# Fitting a nanobody to a helical face of a Haemonchus protein

How does a binder cover a greasy patch without stranding the charges around it? On fatty-acid and retinol-binding protein 1 from Haemonchus, the site is a mostly helical surface where methionines, aromatic rings and prolines lie beside glutamate, lysine and arginine.

Target: MAAIKEKSPELAAKVEQHYQMLMDKIKKLPPPAETFIMELWQTVRKTYTEAISGHKPTPDQLKAKGEQIISKYDALPESAKGDLEKNFPYITKMLKDKDLPAKLAALPLN

Starting nanobody: QVQLVESGGGLVQAGGSLRLSCAASGFTVSTYRMHWYRQAPGKEREWVAAIDAGDGKLHYADSVKGRFTISRDNAKNTVYLQMNSLKPEDTAVYYCNVQFYYPYLDFEQYWGQGTQVTVSA

A model of the two together, with the target as the first chain:
């Protein structure tokens, strides 16, 4: 974020606006759906950060992360799943894809 | 340092009641959404109830609606879970939880050690 502000204040303002719109959308979710999205984002960010730092996850580790995320989604109350589908339809579609863990294992993280 | 300490668990017969407490330190309970979760043996941890920061809007899982009541006492910095009409299916370790949000979707969770609730038939 700071590096973007140094090079393009206009782009940084747009990124901040999208972040605030996303955060407002997340805050409207019921508690278990809110927690799920935040945990999902945390997992994605930590995985990405570790990969670019030379600690790349193996295909099996990525598959396991996908299986865990789907298991957590499936354990959510139906009302929370409904709110996630309404607010994050693309993420929800991916989580219903039974091939997602295999697709994650195939990611080229060189 | 953020700390959550649950208490009030025990053995109770079906139809009975228990009140769980979550004493918080290191932050003010009214300024964050506070949660109760539970975990039965061999199962995933399950969300049970929450109370919102500020206005204190209450949220419940369908399985506990009408039987459980979450509340807080700001003077004691404590959150409660009143559990009535207990069923054997409610047997679990109950955990108190708080979630801190930082800029750019950064996120931390804190959990208590849990308190065992056992409901016999």
């Amino acid at each position: 974020m700071a590096a973007i502000k140094e090079k393009s204040p206009e782009l940084a303002a747009k990124v901040e606006q999208h972040y605030q719109m996303l955060m407002d959308k997340i805050k409207k979710l019921p508690p278990p759906a809110e927690t799920f999205i935040m945990e999902l984002w945390q997992t994605v960010r930590k995985t990405y950060t570790e990969a670019i730092s030379g600690h790349k996850p193996t295909p099996d580790q990525l598959k396991a992360k996908g299986e865990q995320i789907i298991s957590k989604y499936d354990a959510l109350p139906e009302s929370a799943k409904g709110d996630l589908e309404k607010n994050f339809p693309y993420i929800t579609k991916m989580l219903k894809d039974k091939d997602l863990p295999a697709k994650l294992a195939a990611l080229p993280l060189n | 340092q953020v700390q959550l300490v649950e208490s009030g668990g025990g053995l109770v017969q079906a139809g009975g009641s228990l009140r769980l407490s979550c004493a918080a330190s290191g932050f003010t309970v009214s300024t964050y959404r506070m949660h109760w979760y539970r975990q039965a043996p061999g199962k995933e941890r399950e969300w049970v109830a929450a109370i919102d920061a500020g206005d204190g809007k209450l949220h419940y899982a369908d399985s506990v609606k009408g039987r459980f009541t979450i509340s807080r006492d700001n003077a004691k910095n404590t959150v409660y879970l009143q559990m009535n009409s207990l069923k054997p299916e409610d047997t679990a370790v109950y955990y108190c939880n708080v979630q801190f949000y930082y800029p750019y979707l950064d996120f931390e969770q804190y959990w208590g050690q849990g308190t065992q609730v056992t409901v016999s038939a």

Every structure here is computed, and every effect on binding is a judgment drawn from a modelled interface, not a measurement. Numbering is sequential along each chain rather than following an antibody scheme. Swaps are always in the binder, and each variant is compared with the working design, the best so far.

## The CDR3 loop and its supports

What do Y104F and F107V do together? In CDR3, Tyr104 touches target Met1 and makes backbone hydrogen bonds to Tyr19 and Arg45, while Phe107 lies against target Met38 and Glu39 and bonds to Gln42.

Prediction: The pair is strongly deleterious. No reliable pose emerges, so neither the lost hydroxyl nor the lost ring can be singled out.

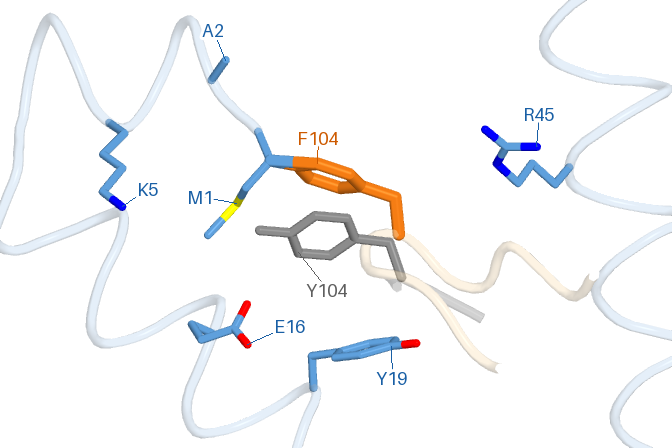
Y104F near target Met1, Tyr19 and Arg45, with the old side chain gray, the new one orange and the target blue. Each close-up shows one of several predicted models, with close polar atoms joined by dashes; the text goes by what most predictions agree on, which may be fewer bonds.

How about R33L, P103V and L105Q? Arg33 in CDR1 touches target Pro31 and forms a salt bridge with Glu34. Pro103 grazes target Tyr19, and Leu105 nestles among target Tyr19, Leu22, Met23, Met38 and Trp41.

Prediction: The modelled interface deteriorates sharply, leaving the binder's placement uncertain. Losing a salt bridge, freeing the loop or putting an amide in a greasy pocket could each contribute.

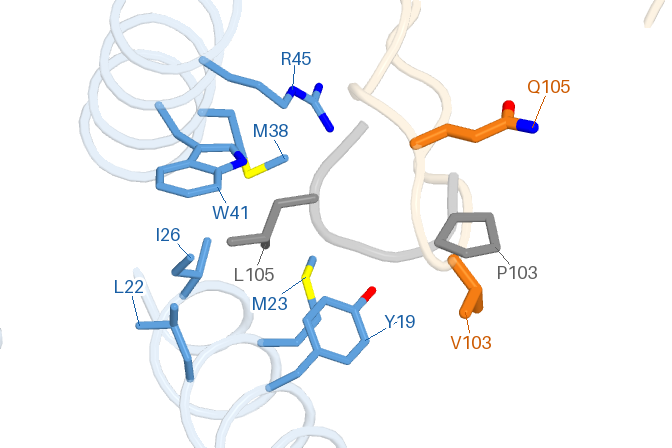
L105Q and P103V, overlaid on the earlier pose, near target Tyr19, Met23 and Trp41.

What follows from H35E, Y104F and L105N? His35 in CDR1 rests on target Pro31, and the other two swaps revisit the CDR3 tip.

Prediction: Binding is expected to diminish greatly, again without a trustworthy pose. Placing charged or polar groups against nonpolar surfaces is a plausible cause.

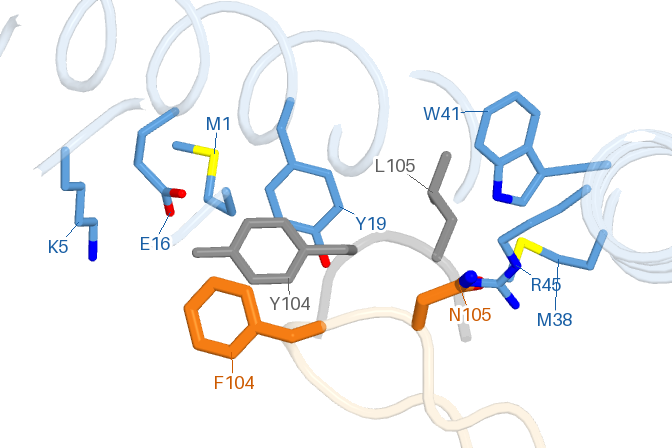
L105N and Y104F, overlaid on the earlier pose, near target Tyr19, Trp41 and Arg45.

What does Y104I do alone, replacing the ring beside target Met1?

Prediction: The swap is deleterious. Ile104 keeps the contacts with target Met1 and Arg45 but loses the backbone bond to Tyr19. Its branched side chain may constrain the loop.

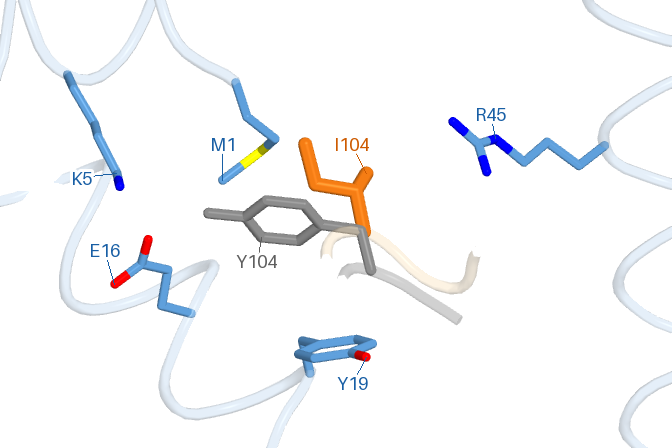
Y104I near target Met1, Tyr19 and Arg45.

And Y104G with F107W, removing that side chain while enlarging the ring on target Met38 and Glu39?

Prediction: The modelled interface improves, and this becomes the working design. Gly104 makes backbone bonds to target Glu16 and Arg45. Trp107 adds packing against target Gln42 and a hydrogen bond to the Met38 backbone. Glycine's flexibility, the broader ring or both may be responsible.

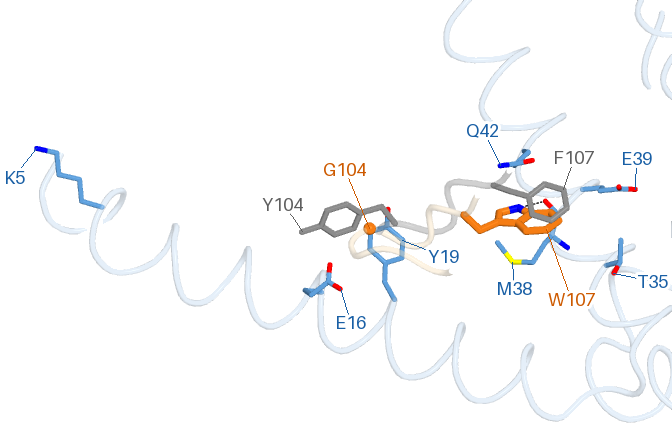
F107W and Y104G near target Glu16, Tyr19, Met38 and Gln42.

What happens with D106T, where CDR3's Asp106 forms a salt bridge with target Arg45?

Prediction: The effect is neutral, and Asp106 stays. Threonine hydrogen-bonds to that arginine instead, suggesting the charge is dispensable.

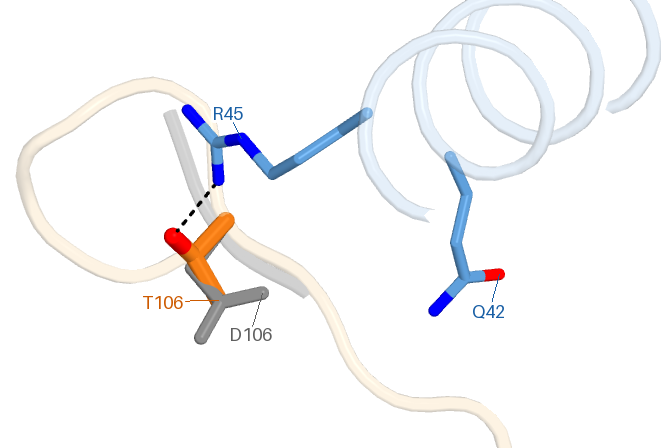
D106T beside target Gln42 and Arg45.

## CDR1 and the CDR3 tip

How does H35L fare, replacing the histidine on target Pro31?

Prediction: It is beneficial and joins the working design. Leu35 touches the same proline, whose nonpolar ring probably suits a hydrocarbon neighbour. The gain comes despite lost hydrogen bonds from binder Gln99 and Trp107, so the contacts explain it only partly.

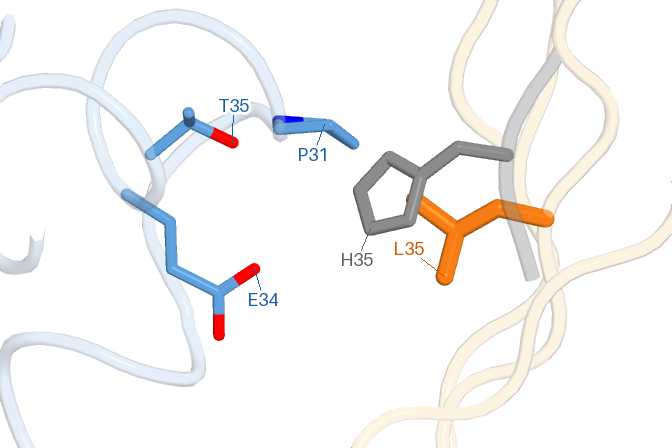
H35L beside target Pro31, Glu34 and Thr35.

What about R33Q with G104N? Arg33 now bonds to the backbone of target Lys27 and Leu29 as well as meeting Pro31 and Glu34. Gly104 holds target Glu16 and Arg45 through its backbone.

Prediction: The pair is highly deleterious, and the model cannot settle on a pose. Glutamine lacks arginine's reach and charge, and asparagine may crowd the tip, but their effects cannot be separated.

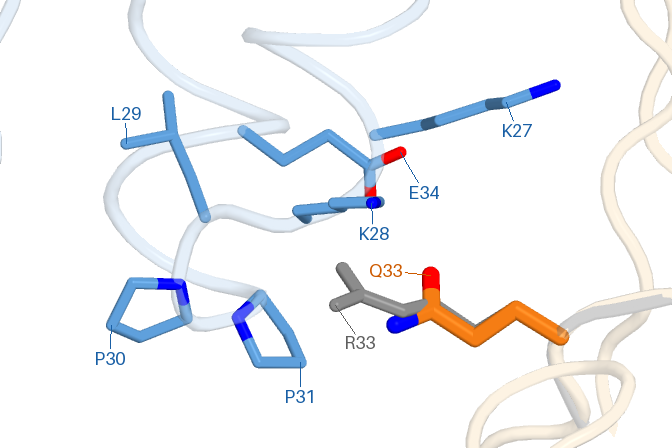
R33Q, overlaid on the earlier pose, near target Lys27, Leu29 and Glu34.

What comes of G104L and W107F? These alter the tip glycine and the tryptophan, now lying against target Glu34, Thr35 and Met38.

Prediction: Binding is expected to diminish. Leu104 touches target Met1 and Tyr19 but loses Glu16, and Phe107 retains Met38 and bonds to Gln42. Binder Leu35 leaves target Pro31 while framework Glu44 reaches target Ser71 and Ala75, suggesting that the whole nanobody shifts.

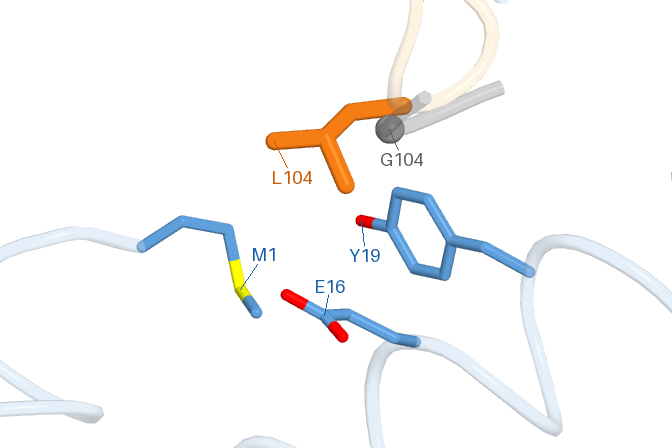
G104L near target Met1, Glu16 and Tyr19.

## Around the target's charges

How do Y102R and D106T combine? Tyr102 in CDR3 only brushes target Met23, while Asp106 pairs with target Arg45.

Prediction: The result is neutral, and neither swap is kept. Arg102 is just as peripheral, Thr106 makes only glancing contact, and binder Leu105 loses its backbone bond to target Arg45 at no evident cost.

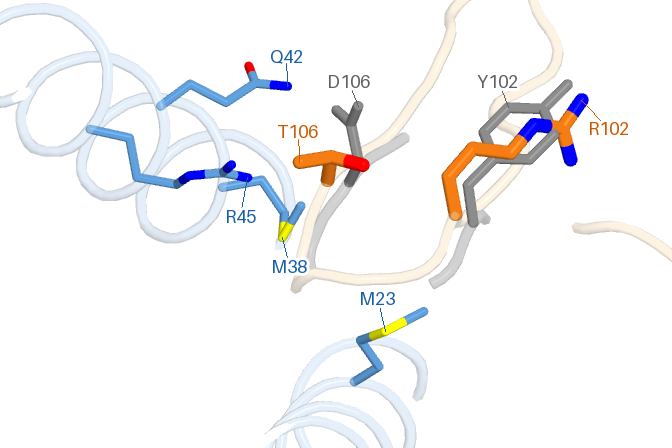
D106T and Y102R near target Met23, Gln42 and Arg45.

What if Y102R comes with Y32H and Q99R? Tyr32 in CDR1 has no lasting target contact, and Gln99 in CDR3 skims target Glu34 and Thr35.

Prediction: The trio is expected to boost binding, and all three enter the working design. Arg99 forms a salt bridge with target Glu34 and a hydrogen bond with Thr35, while His32 and Arg102 add no contacts. The new charge pair is a plausible explanation, though no variant isolates it.

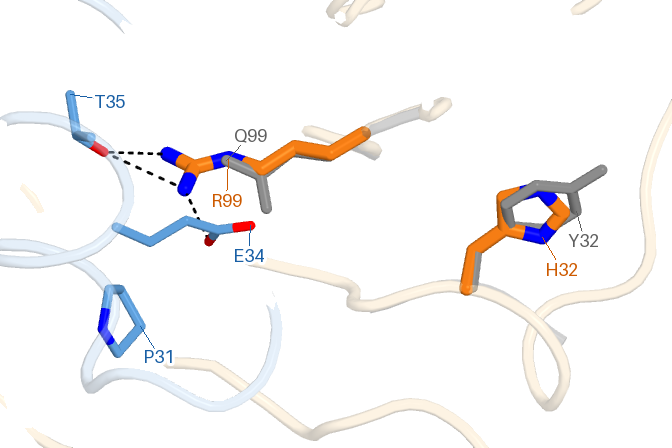
Q99R and Y32H near target Pro31, Glu34 and Thr35.

What do R33E and G104A do, changing the arginine paired with target Glu34 and the glycine bonded to Glu16 and Arg45?

Prediction: The modelled interface deteriorates severely. Ala104 keeps both backbone bonds and adds contact with target Tyr19, but Glu33 sits close to the like charge of target Glu34. Repulsion is the likelier culprit, although alanine is not cleared.

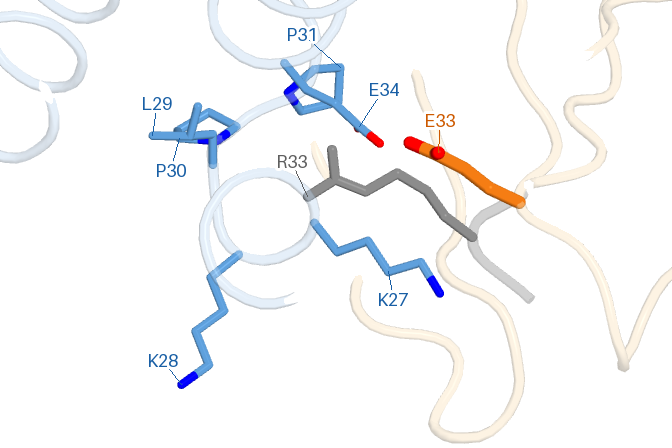
R33E near target Lys27, Pro31 and Glu34.

How does D106T behave now that Asp106 bonds to target Gln42 as well as Arg45?

Prediction: It makes no appreciable difference, so aspartate remains. Thr106 only skirts target Met23, Met38 and Arg45, which suggests that those polar bonds add little, perhaps because water competes for them.

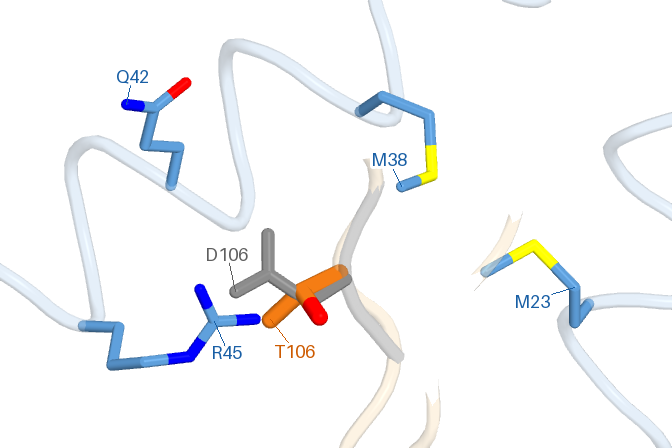
D106T near target Met38, Gln42 and Arg45.

## The hydrophobic pocket and the site's edges

What about R33H with L105Y? Arg33 spans target Lys27, Leu29, Pro31 and Glu34. Leu105 sits among target Tyr19, Leu22, Met23 and Trp41, with backbone bonds to Trp41 and Arg45.

Prediction: This variant is strongly deleterious. His33 keeps only the bond to target Lys27. Tyr105 still occupies the pocket but loses both backbone bonds, and binder Gly104 releases target Glu16. The missing salt bridge, an awkward fit for tyrosine or both could be to blame.

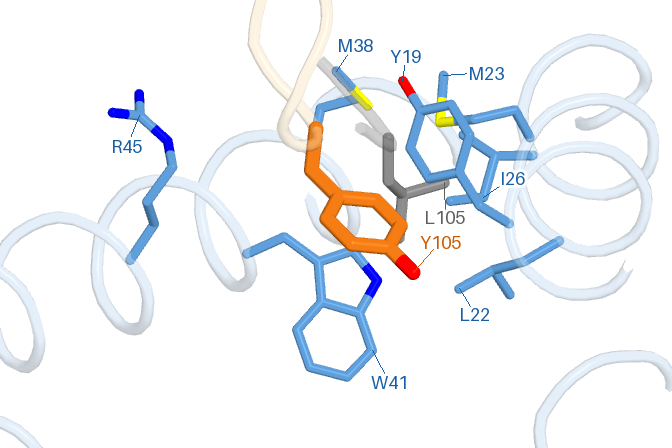
L105Y among target Tyr19, Leu22, Met23 and Trp41.

What follows from Y101F, R102S and L105F? Tyr101 in CDR3 contacts target Met23 and Lys27 and hydrogen-bonds to Glu34. Arg102 brushes target Met23, and Leu105 occupies the pocket.

Prediction: The modelled interface holds level, and the working design stands. Phe101 trades target Glu34 for Met38, Ser102 makes a backbone bond to target Tyr19, and Phe105 extends to target Ile26. Binder Gly104 loses target Glu16. The pocket seems to accept a nonpolar ring, though gains and losses may cancel.

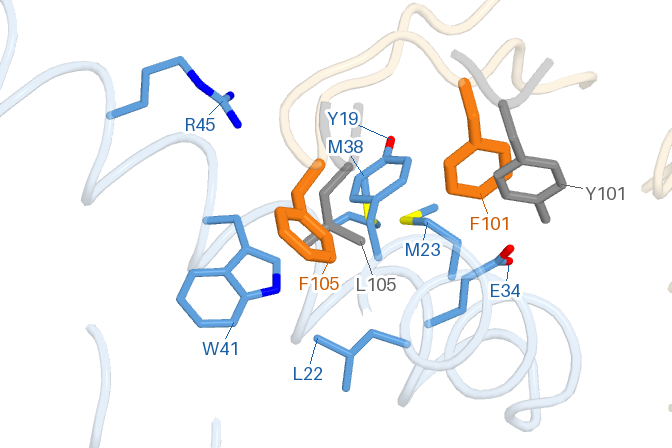
L105F and Y101F near target Tyr19, Met23, Glu34 and Trp41.

What does Q109N do? Gln109 in CDR3 initially bonded to target Glu39 but now has no consistent partner.

Prediction: The swap is neutral and is not adopted. Asn109 also stays clear of the target, which probably explains the indifference.

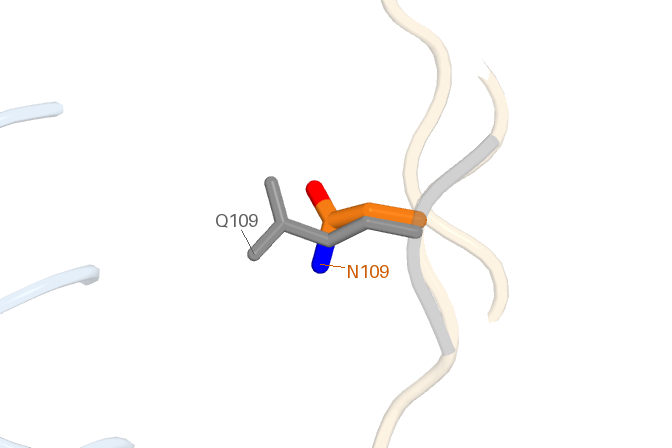
Q109N, with no target residue close enough to be drawn.

How do R33Y and D106Y fare, replacing the residues that form salt bridges with target Glu34 and Arg45?

Prediction: They are expected to diminish binding. Tyr33 retains target Leu29 and Pro31, and Tyr106 leans on target Arg45, but both salt bridges vanish. Since threonine is tolerated at 106, the loss at 33 is more suspect, although tyrosine's bulk at 106 could matter too.

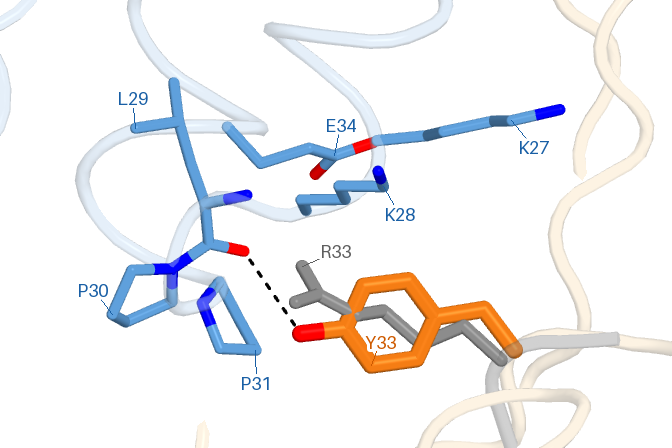
R33Y near target Leu29, Pro31 and Glu34.

## What the predictions favor

The best design carries Y32H, H35L, Q99R, Y102R, Y104G and F107W. Its modelled interface is confident and much improved over the start.

Final nanobody: QVQLVESGGGLVQAGGSLRLSCAASGFTVSTHRMLWYRQAPGKEREWVAAIDAGDGKLHYADSVKGRFTISRDNAKNTVYLQMNSLKPEDTAVYYCNVRFYRPGLDWEQYWGQGTQVTVSA

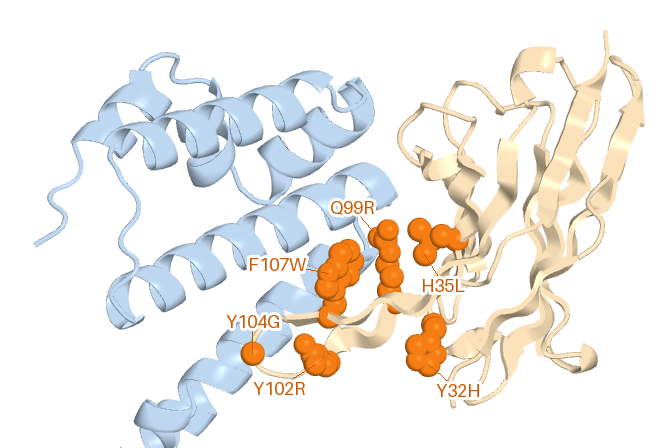
The whole final complex, with the target pale blue, the binder pale orange and the side chains that differ from the start as orange spheres.

The predictions favor positive charge facing target Glu34, supplied by binder Arg33 and Arg99. Every variant that replaces Arg33 does worse, though each also carries other swaps. Target Pro31 suits nonpolar company, with binder Leu35 joining framework Trp47 and CDR2's His59.

In CDR3, the models favor leucine, or perhaps phenylalanine, at 105 for the pocket formed by target Tyr19, Leu22, Met23 and Trp41. Glycine at 104 and tryptophan at 107 are favored as a pair, with backbone bonds to target Glu16 and Arg45 and a broad ring over Met38. An aromatic residue at 101 covers target Met23 and Lys27. Binder positions 102, 106 and 109 appear more forgiving.

The predictions argue against negative charge beside target Glu34, polar side chains at binder position 105 and branched ones at 104, though of these only isoleucine at 104 is tested alone.